Mutants of a minibinder against an RNase H type-1 domain-containing protein

Target: MHRVPGHGDVQGHADAPSGGGDRALRKLRPDPGGRLKKNLHLYTDGAARGNPGPAGLGVVIEDDQKVRLRGLHRYLGTATNNEAEYHALIEGLKAVAPWKPDRLEIFLDSNLVVEQVKGKYKVKKPELQKLHEQAMELLKQFGDWSIAHVERDRNKGADAMANRAIDEHVEHVKKPKASG

Starting binder: QLTKEEKREIRRSLRRNIRALKILIAELAKMLRENPSLTPENRAEVRIFLREARRSLKQDRNELAERIGNQ

This is the structural model for those sequences.
Amino acid sequence: MHRVPGHGDVQGHADAPSGGGDRALRKLRPDPGGRLKKNLHLYTDGAARGNPGPAGLGVVIEDDQKVRLRGLHRYLGTATNNEAEYHALIEGLKAVAPWKPDRLEIFLDSNLVVEQVKGKYKVKKPELQKLHEQAMELLKQFGDWSIAHVERDRNKGADAMANRAIDEHVEHVKKPKASG
Amino acid sequence: QLTKEEKREIRRSLRRNIRALKILIAELAKMLRENPSLTPENRAEVRIFLREARRSLKQDRNELAERIGNQ
């Protein structure tokens, strides 16, 4: 396995979010051809209040200097926890694709989804099979990507957005109130 | 419920990200104006990146204002 540039390494190196300490000069720099080089990090989280229950997703896209490039959240209606996690991954992949990352590192708080995407766990439930297939199809457009499980305390941005999506919906339905 | 310290840290983080986005936006805009080597395709990708970064800056500014007003 040597010198195939851009060849997808779906085996992702187990790249913990904590990187090396000499990244202090993390500026965007063009390649010698004038191209923008984009190493992006994708954080996703799905939340459900009940299993199934009111569910939401959160997505955070960062560059390799921890600059937040995009945050989004969306209410999902009723879903299971695992469905919400897959929807968050799918929406995250859709949201990051227009940025055309040269390398994409994906992080989420679901060991099940991570291991199913890696091909280590079988996807048995039909509703998860469809979502897994969608995620795998989206991943084909990235030449260099990895996926890893992270603990919730390292996924706080996406977790907060997923919960915000649910909270905003519940507040709107129960008593919509003009804020601000 | 967030503590006062946690609220201050969120606002500090937003201000830092706003500064970082302004720098990123300036570099992307300079690239479009001053780099004649960009192909049409690469130029289109930079324009998309710039548009999204400007959207992100607006979102961060709005969130910061909201959090200040909710003191």
């Amino acid at each position: 396995m040597h010198r195939v540039p851009g060849h997808g390494d779906v085996q992702g190196h187990a790249d913990a979010p904590s990187g090396g300490g000499d990244r202090a000069l993390r500026k965007l720099r063009p390649d010698p051809g004038g191209r923008l080089k984009k190493n992006l990090h994708l954080y996703t989280d799905g939340a459900a209040r009940g299993n199934p229950g009111p569910a939401g997703l959160g997505v955070v896209i960062e560059d390799d200097q921890k600059v937040r490039l995009r945050g989004l959240h969306r209410y999902l209606g009723t879903a299971t926890n695992n469905e919400a996690e897959y929807h968050a991954l799918i929406e995250g992949l859709k949201a990051v694709a227009p940025w055309k990352p040269d390398r994409l590192e994906i992080f989420l708080d679901s060991n099940l989804v991570v291991e199913q995407v890696k091909g280590k766990y079988k996807v048995k439930k039909p509703e998860l099979q469809k979502l897994h297939e969608q995620a795998m199809e989206l991943l084909k457009q990235f030449g260099d990507w990895s996926i890893a499980h992270v603990e919730r305390d390292r996924n706080k941005g996406a977790d907060a957005m997923a919960n915000r999506a649910i909270d905003e919906h519940v507040e709107h339905v129960k008593k919509p109130k003009a804020s601000g | 419920q967030l503590t006062k310290e946690e609220k201050r840290e969120i606002r500090r983080s937003l201000r830092r990200n706003i500064r970082a986005l302004k720098i990123l936006i300036a570099e992307l805009a300079k690239m479009l104006r001053e780099n004649p080597s960009l192909t049409p395709e690469n130029r289109a990708e930079v324009r998309i990146f710039l548009r999204e970064a400007r959207r992100s800056l607006k979102q961060d500014r709005n969130e910061l204002a909201e959090r200040i007003g909710n003191q």

Every structure and outcome here is computed, not measured in an assay.

The first mutant is E66Q, in the binder's second helix, where Glu66 makes no lasting contact with the target. The predicted effect is favorable for binding, and the swap enters the running best. Gln66 makes no lasting contact either. Elsewhere, binder Ile48 meets target Lys100 and binder Glu63 loses its salt bridge to target Arg68, which leaves the gain without a clear explanation.

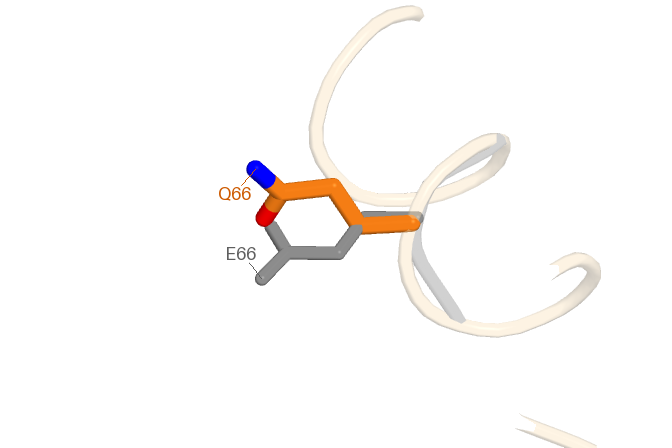
E66Q with the old binder overlaid on the new pose, old side chain gray and new orange; target residues, otherwise blue, are too distant to draw. The close-ups each come from a single predicted structure, whose polar contacts are dashed; the text goes by what most predictions agree on, which may be fewer bonds.

A53V changes a second-helix alanine that grazes target Trp99. This form is predicted to grip the target more tightly and becomes the running best. Val53 lightly touches target Leu69 and Trp99, and binder Phe49 now reaches Leu69 too, though binder Glu45 loses a salt bridge to target Lys38. A little more bulk probably fills out this hydrophobic patch.

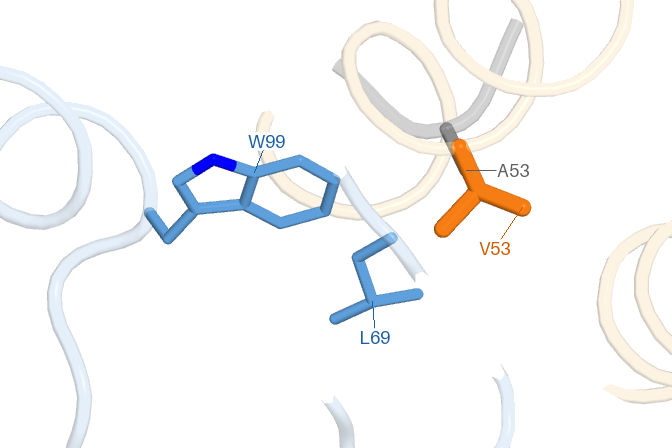
A53V with target Leu69 and Trp99.

M31E replaces a first-helix methionine lying against target Leu28, Pro30 and Leu36. The variant looks like a worse binder than the running best in the prediction. Glu31 keeps none of those contacts, likely because a carboxylate prefers water to a nonpolar surface.

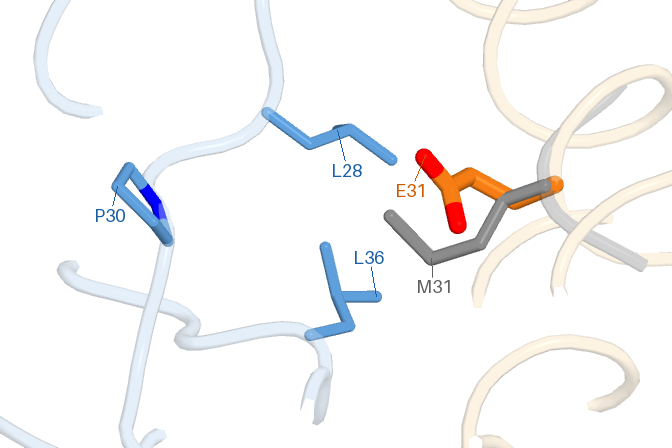
M31E with target Leu28, Pro30 and Leu36.

Next is L21F, at a first-helix leucine resting on target Val67. Modelled binding drops. Phe21 lies against target Leu25 and Leu69 instead, the binder shifts, and its Asn17 and Ala20 lose their packing on target Arg68 and Val67. The ring seems to fit only at its neighbors' expense.

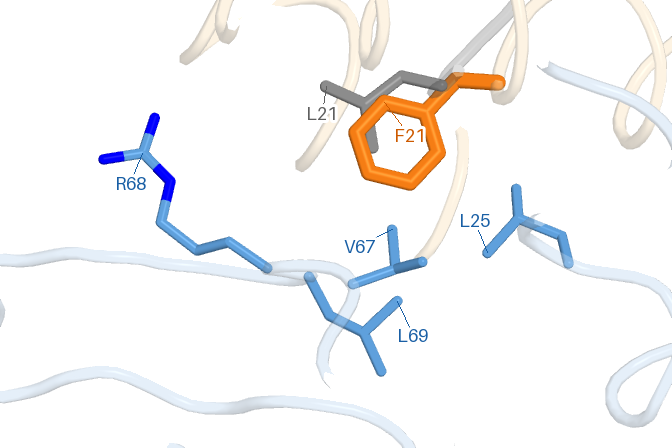
L21F with target Leu25, Val67, Arg68 and Leu69.

F49V alters the second-helix phenylalanine that sits among target Leu36, Lys38, Leu69 and Trp99. The computed effect is strongly unfavorable for binding. Val49 keeps the other contacts but misses Leu69, and is probably too small for the space the ring fills.

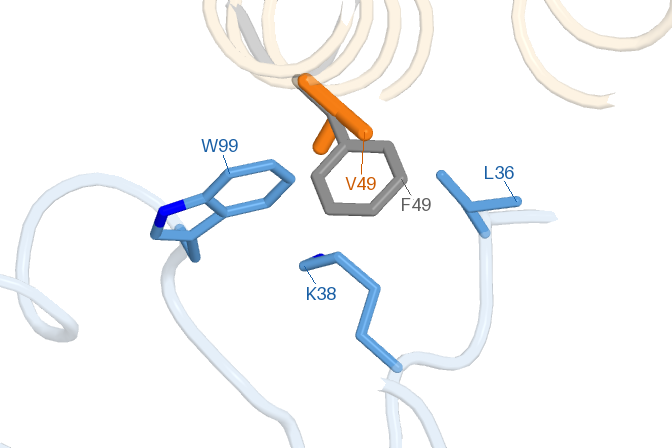
F49V with target Leu36, Lys38 and Trp99, the old binder overlaid on the new pose.

E52I swaps a second-helix glutamate that leans on target Trp99. This form is expected to grip the target far less tightly. Ile52 still meets Trp99, while binder Met31 loses target Leu28. The contacts hardly explain so large a loss, though a rigid side chain branched near the backbone may fit poorly here.

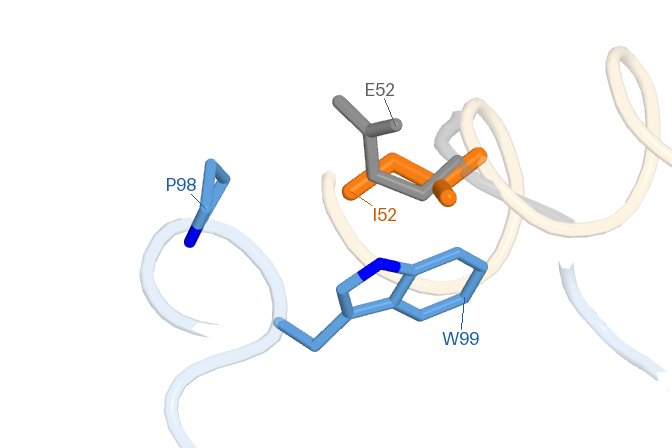
E52I with target Pro98 and Trp99.

N17F replaces a first-helix asparagine that rests against target Arg68 and hydrogen-bonds to its backbone. In the prediction, the variant looks like a much worse binder than the running best. No reliable placement on the target emerges. Phenylalanine's side chain cannot make that hydrogen bond, and its bulk may add to the cost.

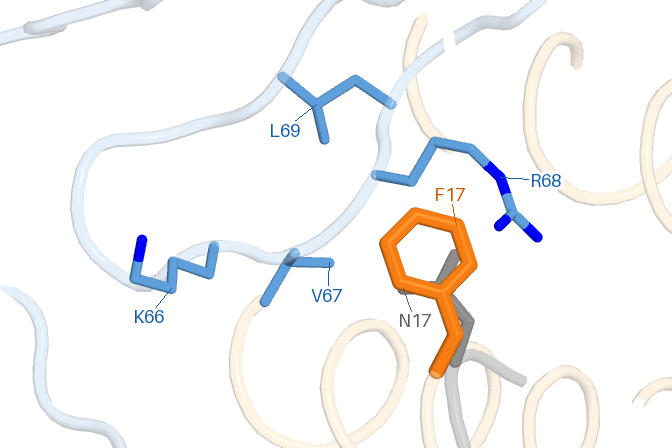
N17F overlaid on the earlier design's pose, with target Lys66, Val67, Arg68 and Leu69.

L21M returns to the binder leucine on target Val67. Predicted binding falls. Met21 only brushes target Val67 and Arg68. Taken with L21F, this suggests that leucine's compact, branched shape matters more than hydrophobicity alone.

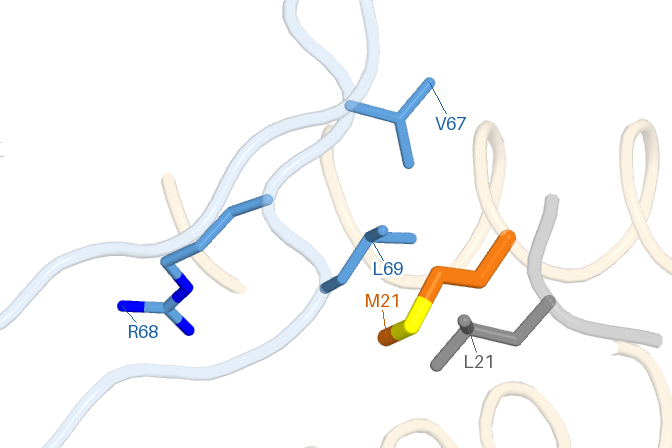
L21M with target Val67, Arg68 and Leu69.

F49H puts a different ring in place of the one touching target Leu36, Lys38, Leu69 and Trp99. The modelled effect is strongly unfavorable for binding. The binder has no dependable pose, so its contacts cannot be read. Histidine is plausibly too small and polar for this largely nonpolar site.

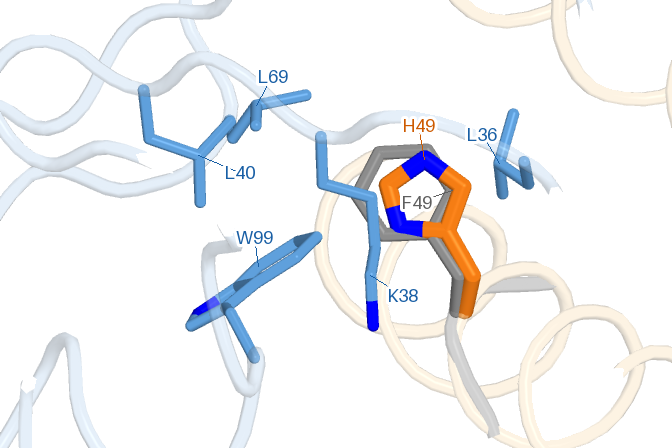
F49H overlaid on the earlier design's pose, with target Leu36, Lys38, Leu40, Leu69 and Trp99.

V53L enlarges the binder valine that grazes target Leu69 and Trp99. This form is predicted to hold the target far less tightly. Leu53 presses on Trp99 but no longer touches Leu69. In the first helix, binder Leu28 loses target Leu36 and binder Met31 loses target Leu28. The longer side chain may prop the surfaces apart.

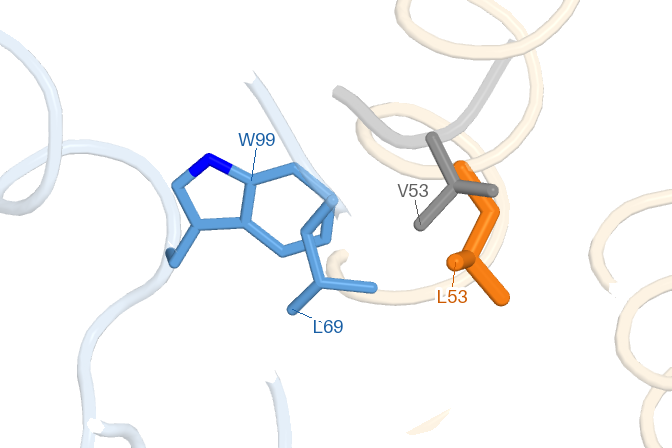
V53L with target Leu69 and Trp99.

F49M trades the binder ring amid target Leu36, Lys38, Leu69 and Trp99 for a flexible chain. The variant is computed to be a much worse binder than the running best. Met49 retains all but Leu69, and binder Leu28 comes off target Leu36. A slender chain apparently cannot replace the ring's broad face.

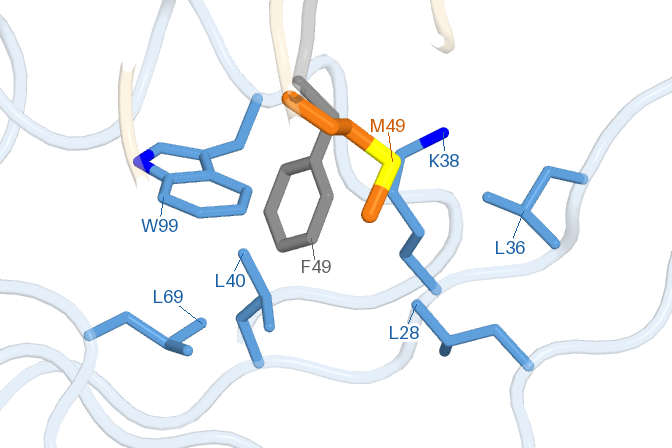
F49M with target Leu28, Leu36, Lys38, Leu40, Leu69 and Trp99.

V53T adds polarity where the binder valine lightly meets target Leu69 and Trp99. Modelled binding holds about steady, and Val53 stays. Thr53 rests on Trp99 in a shifted pose, with binder Phe49 leaving target Leu69 and binder Glu63 regaining its salt bridge to target Arg68. Threonine is shaped like valine, so size seems to count for more than polarity here.

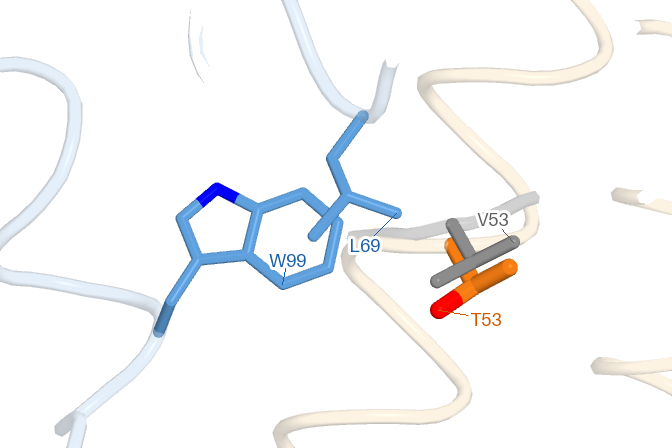
V53T with target Leu69 and Trp99.

F49R brings a positive charge to the binder position surrounded by target Leu36, Lys38, Leu69 and Trp99. The predicted effect is strongly unfavorable for binding. No trustworthy pose results. Burying a charge among nonpolar groups, beside the target's positive Lys38, is probably costly.

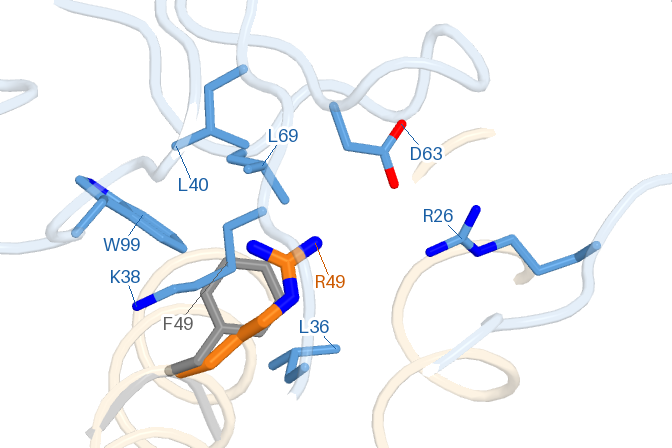
F49R overlaid on the earlier design's pose, with target Arg26, Leu36, Lys38, Leu40, Asp63, Leu69 and Trp99.

L38K changes a leucine in the binder's loop that lies against target Gly34. This form is expected to grip about as tightly, and the swap is not kept. The new lysine only skims Gly34, which suggests that this peripheral contact contributes little.

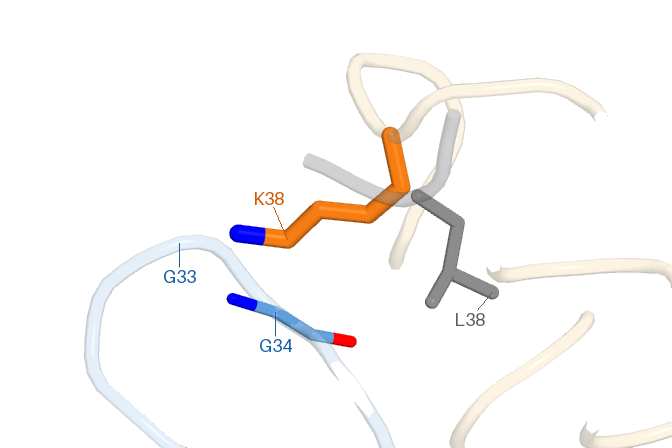
L38K with target Gly33 and Gly34.

E52M revisits the binder glutamate on target Trp99. In the prediction, the variant looks like a better binder than the running best and takes its place. Met52 covers target Pro98 as well as Trp99, although binder Leu28 loses target Leu36 and binder Phe49 loses target Leu69. Unbranched like glutamate but nonpolar, methionine can probably drape over both rings in a way isoleucine cannot.

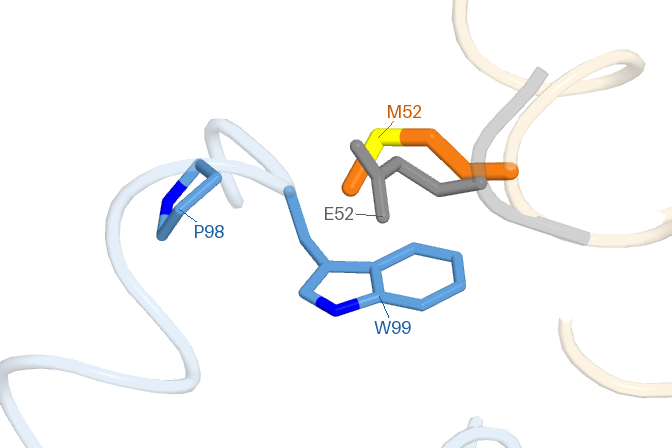
E52M with target Pro98 and Trp99.

E45R reverses the charge of a second-helix glutamate that now forms salt bridges with target Arg35 and Lys38, close to target Asp102. Computed binding drops sharply. Arg45 pairs with Asp102 and hydrogen-bonds to the backbone of target Leu36, but sits near the positive Arg35 and Lys38. The pose shifts and binder Val46 loses Leu36. Repulsion and the broken salt bridges likely outweigh the new bonds.

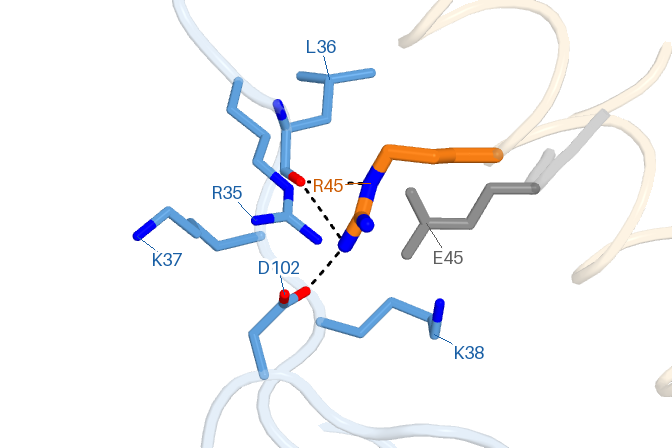
E45R with target Arg35, Leu36, Lys37, Lys38 and Asp102.

F49L swaps the binder phenylalanine, which in this running best touches target Leu36, Lys38 and Trp99. The predicted effect is unfavorable for binding. Leu49 keeps Lys38 and Trp99 but not Leu36, and binder Glu45 loses its salt bridge to target Arg35. Leucine seems to supply only part of the ring's nonpolar bulk.

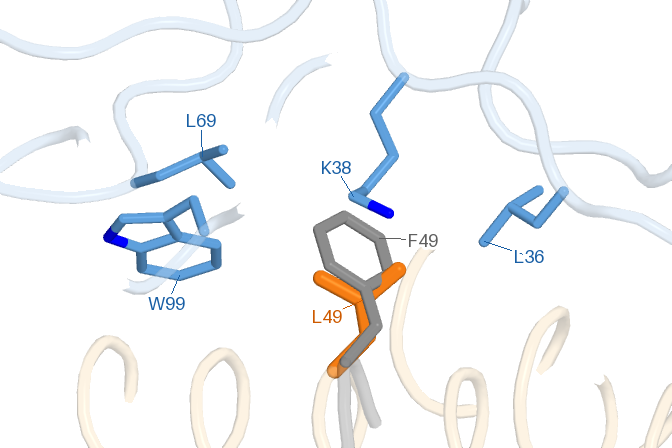
F49L with target Leu36, Lys38, Leu69 and Trp99.

Q59E adds a negative charge at a second-helix glutamine that just reaches target Arg70. This form is modelled to grip about as tightly, so Gln59 stays. The pose shifts and binder Phe49 regains target Leu69, but Glu59 makes no lasting contact. It may be too exposed to pair with the arginine.

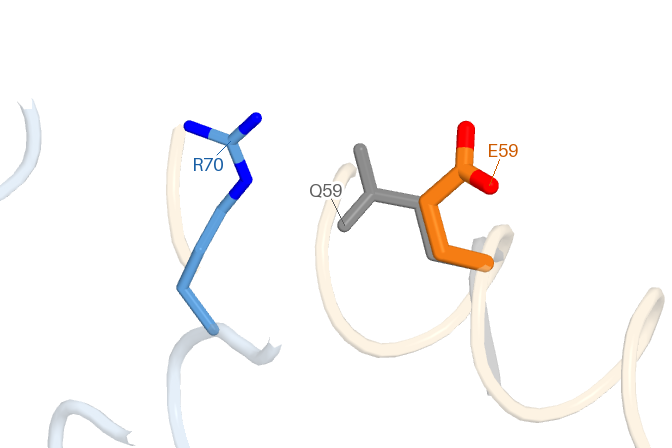
Q59E with target Arg70.

The best design overall carries E66Q, A53V and E52M. It is predicted to bind far better than the starting binder, with a confidently modelled interface.

Final binder: QLTKEEKREIRRSLRRNIRALKILIAELAKMLRENPSLTPENRAEVRIFLRMVRRSLKQDRNELAQRIGNQ

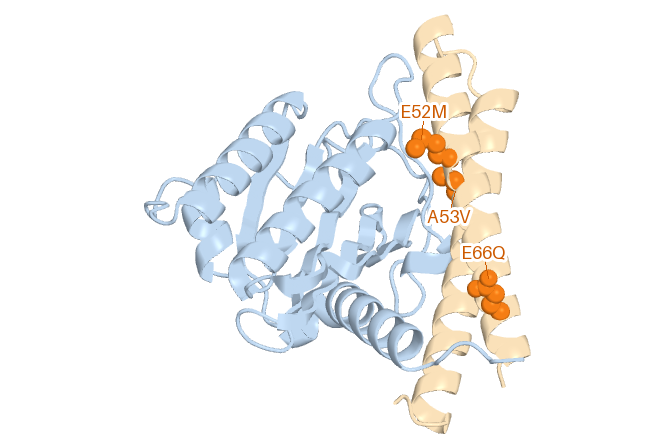
The final complex, target pale blue and binder pale orange, with side chains that differ from the start as orange spheres.

Against this target, the predictions favor closely fitted nonpolar side chains around its Leu36, Leu69, Pro98 and Trp99. Binder position 49 wants phenylalanine, since valine, leucine, methionine, histidine and arginine all fare worse. Position 52 favors flexible methionine and rejects isoleucine. Position 53 suits valine or threonine, with alanine apparently too small and leucine too large. In the first helix, the predictions favor Met31 over glutamate against target Leu28 and Pro30, and Leu21 over phenylalanine or methionine against target Val67.

Around that core, they favor keeping binder Asn17 for its hydrogen bond to the backbone of target Arg68, and an acid at position 45 facing target Arg35 and Lys38. Binder Ser56 also bonds to the backbone of target Leu69, and binder Asp60 pairs with target Arg68, though neither is tested by a swap. Binder positions 38 and 59 tolerate the charges tried, and position 66 prefers glutamine to glutamate for no evident reason. The changes to avoid are charge in the nonpolar core, extra bulk at 17, 21 or 53, and a positive side chain at 45.